User: The surface this binder covers belongs to an HTH hxlR-type domain-containing protein from Asticcacaulis, and the binder is a 75-residue miniprotein.

The target sequence is: MLKELPTREGLMGADVDTIVKAVLGGATVGMNPSDCPVRDVLDHVGGKWSSLILLNLKAKAHRFGELKRAIPDISQRMLTQTLRDQQRDGLISRHVFPTNPPSVEYRLTDLGDSLIVTLSPLMAWAVDHHARILKARAVFEAQSD

The starting binder is: SKEEKFEAILEAIYAYLDANDNDDYSFERELEDVDKAEDPEEKKKALKKLLKEVIKYYGLDKDDPKIKEFLDILQ

Predicted complex (target, then binder):
Amino acid sequence: MLKELPTREGLMGADVDTIVKAVLGGATVGMNPSDCPVRDVLDHVGGKWSSLILLNLKAKAHRFGELKRAIPDISQRMLTQTLRDQQRDGLISRHVFPTNPPSVEYRLTDLGDSLIVTLSPLMAWAVDHHARILKARAVFEAQSD
Amino acid sequence: SKEEKFEAILEAIYAYLDANDNDDYSFERELEDVDKAEDPEEKKKALKKLLKEVIKYYGLDKDDPKIKEFLDILQ
């Protein structure tokens, strides 16, 4: 018997313990991990590039070059791949205008906007607590000598 | 200004890359050369090289008025 993962709308607003139990309880022998909605979504937002792109698009529509400049450490290939993945998943839309050269803009869809809004507490946590992470990191490195 | 013209050409190059299939090819080294250029003449040379490679790879029409304009700016 395969263990069902929670995919119901009622999980929004559940406490953390309920969510953790639901997510951790999804792994069973014979279950295809790719059928897990949480795993699937985390794979797409778990990379730093995906979240950074959505954050920039929350501010305004961007052309490819504008995103490259906003995220200067992303490679051209990674930006192309991430945008394609986000478009495939319906998180962004690609708008082509018939100019010469072509004018292309990327925009959040309603689904993409919902996702980045949902991620905003995580981003706030990162801003507020990064110094604590750096201190812990320094302590760890001093012990590893 | 010259800097504005170079930026417009770079934006056009990104538009060409985005509009064409760039799954299997990367211009990352050429783009890095443009980004790292320290003076306008070095940047012009890097942009010219990059634009010519993009034209060649995607078979863009060198007689296109916009491409001719860009190449003239990069003379």

What is that surface like?

Reply: It combines a helical stretch from F64 to R69, a second helix with Q76, R77 and R84, strands carrying R94, V104 and Y106, and a loop of N100, P101 and P102. Positive charges sit among aromatic and proline rings. All structures and binding outcomes here are computed estimates, not measurements. Each round makes one or two swaps in the template, the best binder so far.

User: The first round pairs E11W with Y14D in helix 1. E11 forms a salt bridge with the target's R69, and Y14 rests against its F64, G65 and K68. What happens?

Reply: The pair is predicted to bind much worse, with no reliable placement on the target. Losing either the charge pair or the aromatic packing could be responsible.

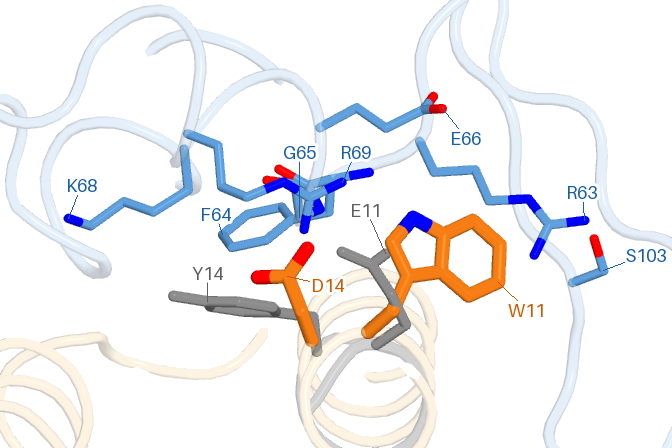
E11W and Y14D are overlaid on the earlier pose near F64, G65, K68 and R69, with old side chains gray, new ones orange and target residues blue. Each close-up shows one of several predicted models, with close polar atoms joined by dashes; the description keeps to bonds found in a majority of the models.

User: What about A15M? This helix 1 alanine only grazes the target's P101 and P102.

Reply: It is predicted to weaken binding sharply, and the complex becomes uncertain. There may be too little room beside the prolines for methionine.

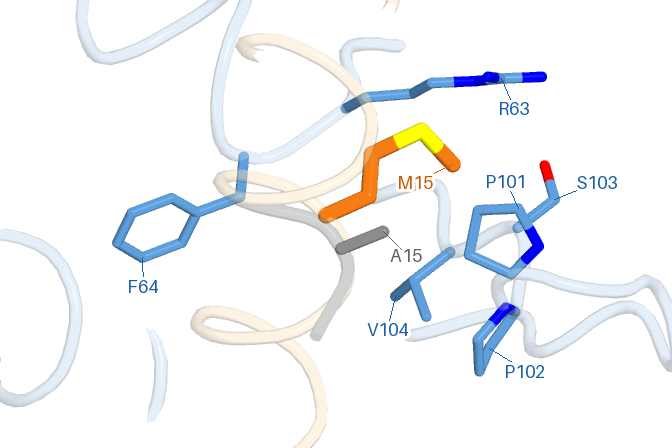
A15M is overlaid on the earlier pose near the target's F64, P101, P102 and V104.

User: N20, also in helix 1, has no consistent contact with the target. How does N20D fare?

Reply: It is predicted to bind worse and lacks a dependable pose. Contacts don't explain this, though another negative charge might disturb the binder's already acidic stretch here.

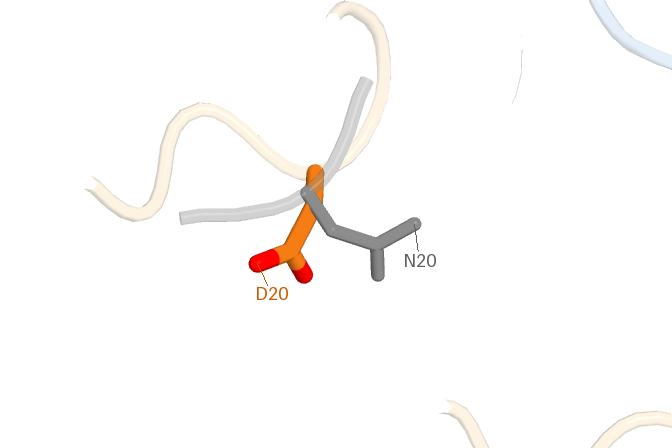
N20D is shown with no target residue close enough to draw.

User: D18 in helix 1 makes a salt bridge and a backbone hydrogen bond with the target's R94, hydrogen-bonds to Y106, and lies against F64, V104 and Y106. What does D18E do?

Reply: The swap is predicted to weaken binding, leaving the pose in doubt. Glutamate keeps the charge but is one carbon longer, which probably puts its carboxylate out of line with R94 and Y106.

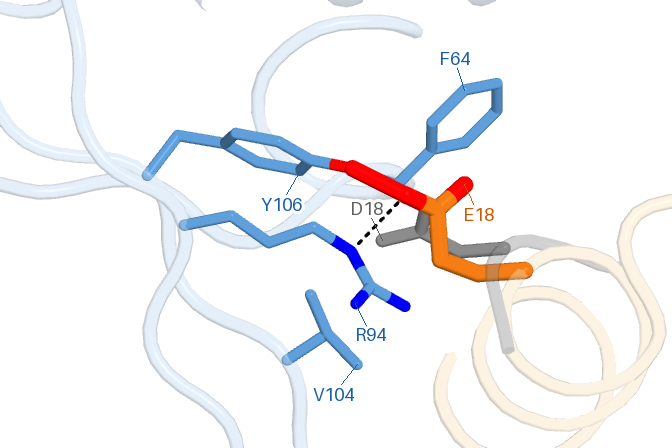
D18E is shown with the target's F64, R94, V104 and Y106.

User: And N22Q? N22 sits in the loop after helix 1, without a lasting target contact.

Reply: That variant is predicted to bind far worse, with no clear binding mode. No lost contact accounts for it. Asparagine often stabilizes turns, so it may help shape this loop.

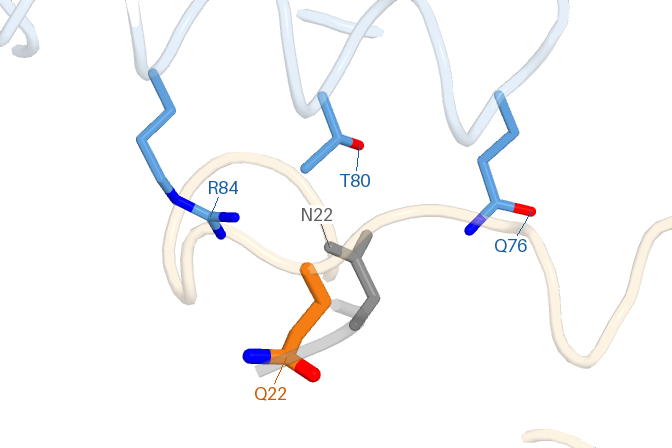
N22Q is overlaid on the earlier pose near the target's Q76, T80 and R84.

User: The binder's D64, in a loop before helix 4, hydrogen-bonds to the target's N100. What comes of D64L?

Reply: It is predicted to weaken binding greatly, and no convincing complex emerges. Leucine's side chain cannot make that bond, and the aspartate may also support the binder's own loop.

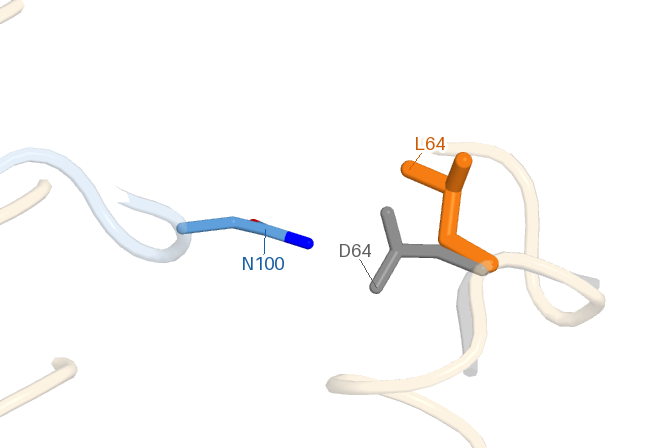
D64L is overlaid on the earlier pose beside the target's N100.

User: This round combines Y16E and D23N. Y16 in helix 1 lies against the target's P101 and P102, while D23, in the following loop, pairs with its R84. What is the result?

Reply: Together they are predicted to bind much worse, and the placement is unreliable. Aromatic rings stack well on proline, and neutral asparagine cannot form a salt bridge, so either swap could be costly.

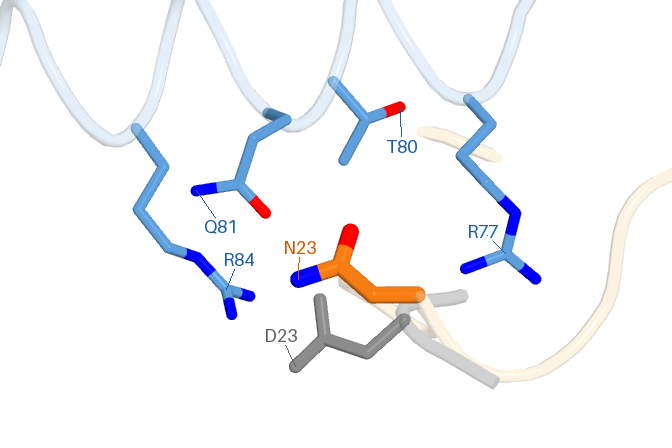
D23N is shown with the target's R77, T80, Q81 and R84.

User: What if that same bridge partner of the target's R84 gets D23E alone?

Reply: Predicted binding is about unchanged, and the template stays. E23 still pairs with R84, and the binder's A15 now nestles against the target's P101. The loop and the flexible arginine can apparently accommodate either length of acid.

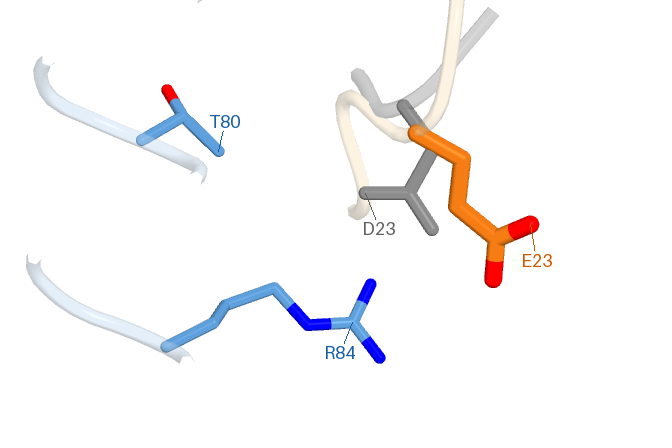
D23E is shown with the target's T80 and R84.

User: How about Y14N with D18G? Y14 covers the target's F64, G65 and K68, and D18 engages its F64, R94, V104 and Y106.

Reply: This design is predicted to bind far worse and has no trustworthy pose. It gives up both a ring and a well-connected carboxylate, and glycine tends to loosen helices. Their separate costs are unknown.

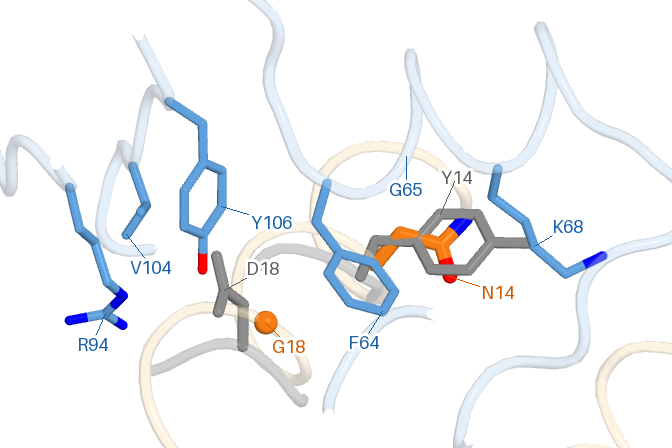
Y14N and D18G are overlaid on the earlier pose near the target's F64, G65, K68, R94, V104 and Y106.

User: In helix 2, L31 leans on the target's Q76. What does L31T do?

Reply: It is predicted to weaken binding, and the arrangement of the two chains becomes unclear. Threonine is shorter, more polar and less suited to helices, so it may cover Q76 poorly.

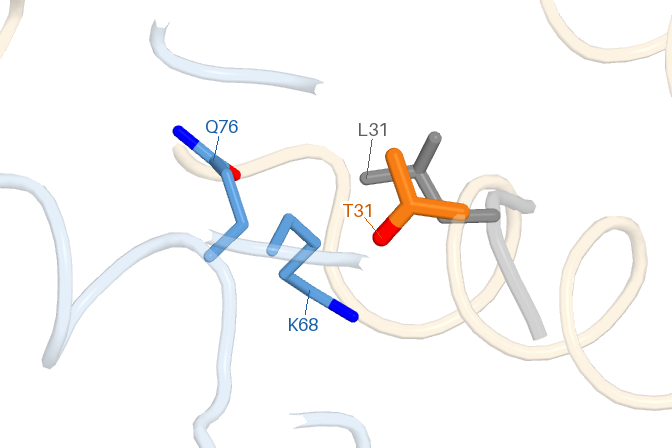
L31T is shown with the target's K68 and Q76.

User: Now Y14N comes with K66Q. Y14 meets the target's F64, G65 and K68, and the binder's K66, in helix 4, lies along the target's P101. How does that go?

Reply: The combination is predicted to bind much worse, with no settled pose. All three variants lacking Y14 fare badly, which suggests its ring matters, but each carries a second swap.

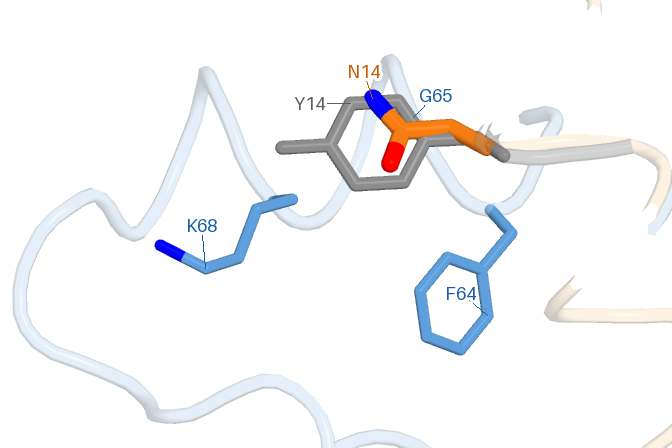
Y14N is overlaid on the earlier pose near the target's F64, G65 and K68.

User: F27, just before helix 2, hydrogen-bonds through its backbone to the target's Q76. What about F27M?

Reply: It is predicted to bind about as well as the template, which is kept. M27 only brushes Q76, so neither that bond nor the ring seems essential.

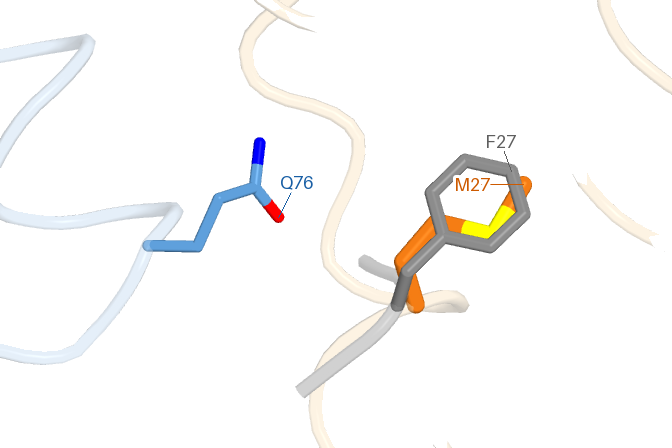
F27M is shown with the target's Q76.

User: F70 in helix 4 makes no regular contact with the target. What follows from F70A?

Reply: The swap is predicted to weaken binding severely, and the docking is uncertain. The interface offers no explanation. F70 may fill the binder's core, where alanine would leave a cavity.

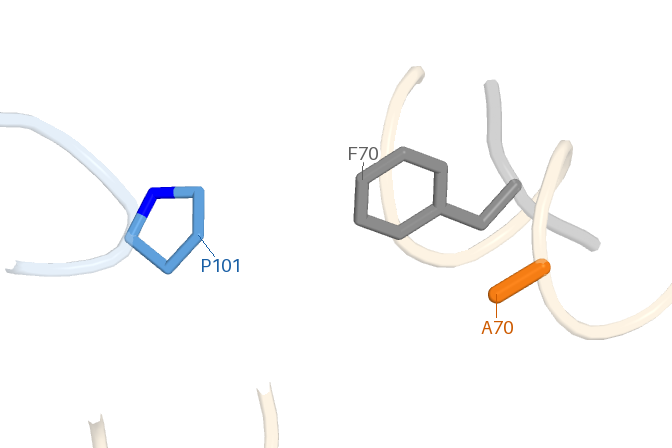
F70A is shown with the target's P101.

User: A19 in helix 1 sits against the target's P102. How does A19R turn out?

Reply: It is predicted to bind far worse, without a credible pose. Arginine probably crowds the proline loop, and it brings positive charge near the target's R94.

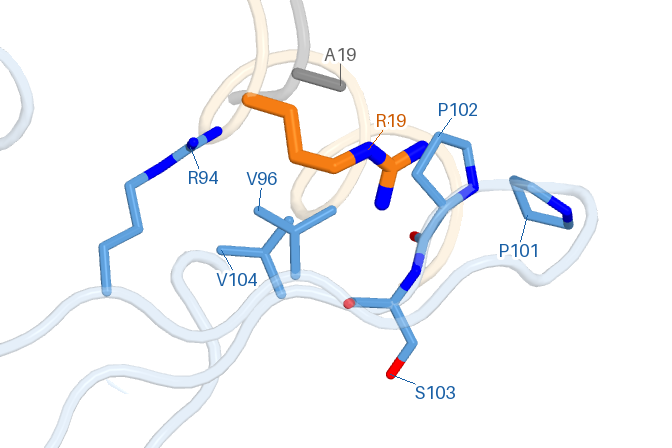
A19R is overlaid on the earlier pose near the target's R94, V96, P102 and V104.

User: Back at the binder's E11, which pairs with the target's R69, what does E11D do?

Reply: It is predicted to strengthen binding, and this design becomes the template. D11 keeps the salt bridge, and the binder's E7, one helical turn away, now also touches and pairs with R69. The binder's F27 loses its backbone bond to Q76. The shorter acid may let R69 settle where both carboxylates can reach it.

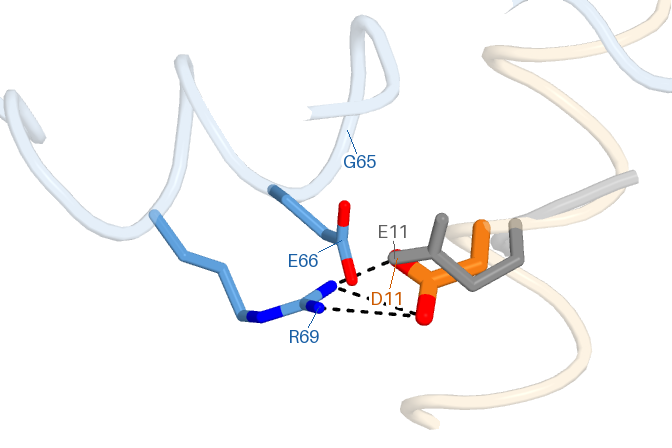
E11D is shown with the target's G65, E66 and R69.

User: D35 in helix 2 has no persistent target contact. What about D35E?

Reply: The variant is predicted to bind better, so E35 joins D11 in the template. It just reaches the target's K68. The binder's Y25 now rests on the target's R77 and T80, and E28 trades a hydrogen bond to R77's backbone for a salt bridge with that residue, while D18 loses touch with F64. Glutamate's longer reach and greater liking for helices may help seat helix 2.

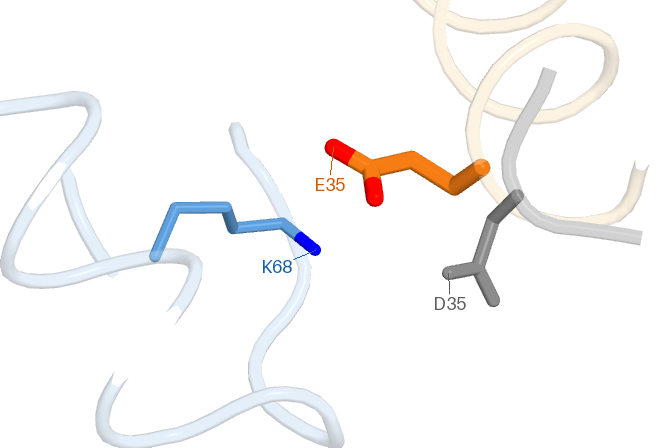
D35E is shown with the target's K68.

User: This round has D64F and K66L. The binder's D64 hydrogen-bonds to the target's N100, and K66 lies along P101. What is the outcome?

Reply: These swaps are predicted to weaken binding and are dropped. F64 of the binder hardly meets N100, while L66 still contacts P101. The binder's A12 and Y16 lose their packing on the target's prolines, suggesting a shift at that loop. Given D64L, losing the aspartate is a plausible cause, though this pair doesn't isolate it.

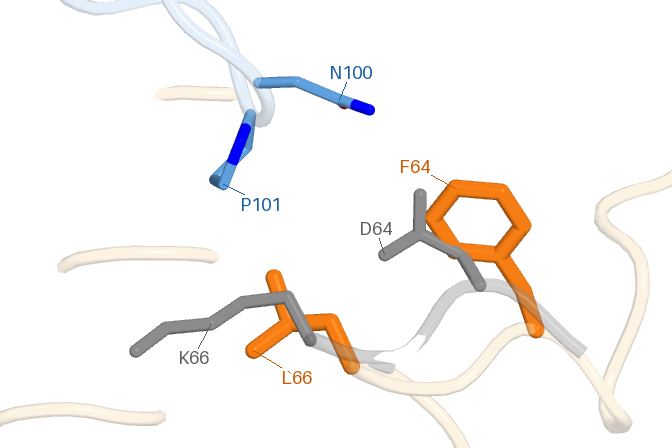
D64F and K66L are shown with the target's N100 and P101.

User: What about I55V with K66V? I55 in helix 3 has no stable target contact, and K66 again starts against the target's P101.

Reply: This pair is predicted to bind better, and both swaps enter the template. V55 still has no stable contact, while V66 fits against both N100 and P101. A compact nonpolar group may suit that loop with D64 in place, but V55 could contribute from within the binder, so neither gets sole credit.

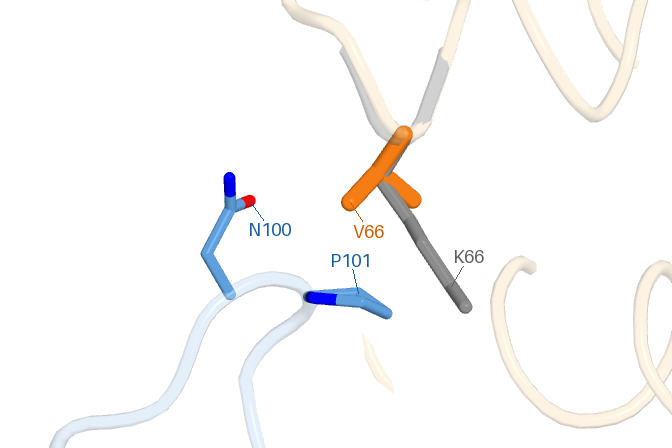
K66V is shown with the target's N100 and P101.

User: And D18L with E28N? D18 bonds to the target's R94 and Y106 and touches V104, while E28 in helix 2 pairs with its R77.

Reply: They are predicted to weaken binding greatly, so the template stands. L18 lies against F64 and V104 and keeps the backbone bond to R94, but the salt bridge and the Y106 bond are gone. N28 merely skims Q76, and the binder's Y14 loses K68. Nonpolar packing apparently cannot make up for two lost charge pairs, though their shares are unresolved.

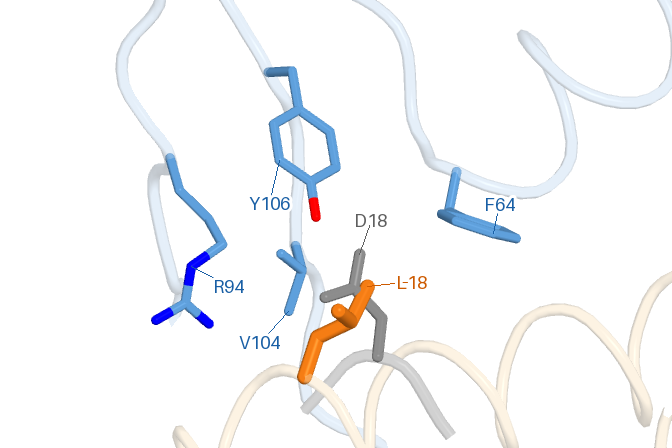
D18L is shown with the target's F64, R94, V104 and Y106.

User: Which design comes out best overall?

Reply: The one carrying E11D, D35E, I55V and K66V, which is predicted to bind far better than the start. In its confidently modelled interface, E35 forms a full salt bridge with the target's K68, and the binder's D21 joins D18 at R94.

Its sequence is: SKEEKFEAILDAIYAYLDANDNDDYSFERELEDVEKAEDPEEKKKALKKLLKEVVKYYGLDKDDPVIKEFLDILQ

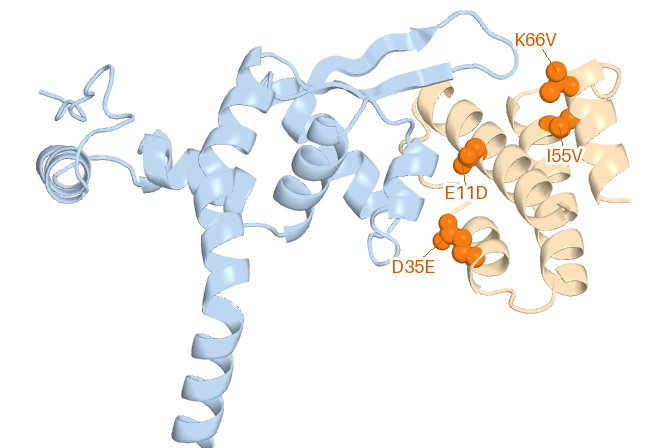
The final complex is shown with the target pale blue, the binder pale orange and the side chains that differ from the start as orange spheres.

User: So what does this target want from a binder?

Reply: The predictions favor acids matched to its positive charges: binder E7 and D11 at R69, D18 and D21 at R94, D23 at R84, E28 at R77 and E35 at K68. Length matters, with aspartate preferred at 11 and 18, glutamate at 35, and either at 23.

They also favor keeping the binder's Y14 over the target's F64, G65 and K68, Y16 on the prolines and L31 on Q76, although the tyrosines are only changed in paired swaps. At the target's N100 to P102 loop, the preferred combination is small alanines at binder positions 15 and 19, aspartate at 64 and valine at 66, the last seen only alongside V55.

The predictions argue against bulky side chains at 15 and 19, nonpolar replacements for interface acids, and assuming that residues such as N20, N22 and F70 are free to change because they lack firm target contacts.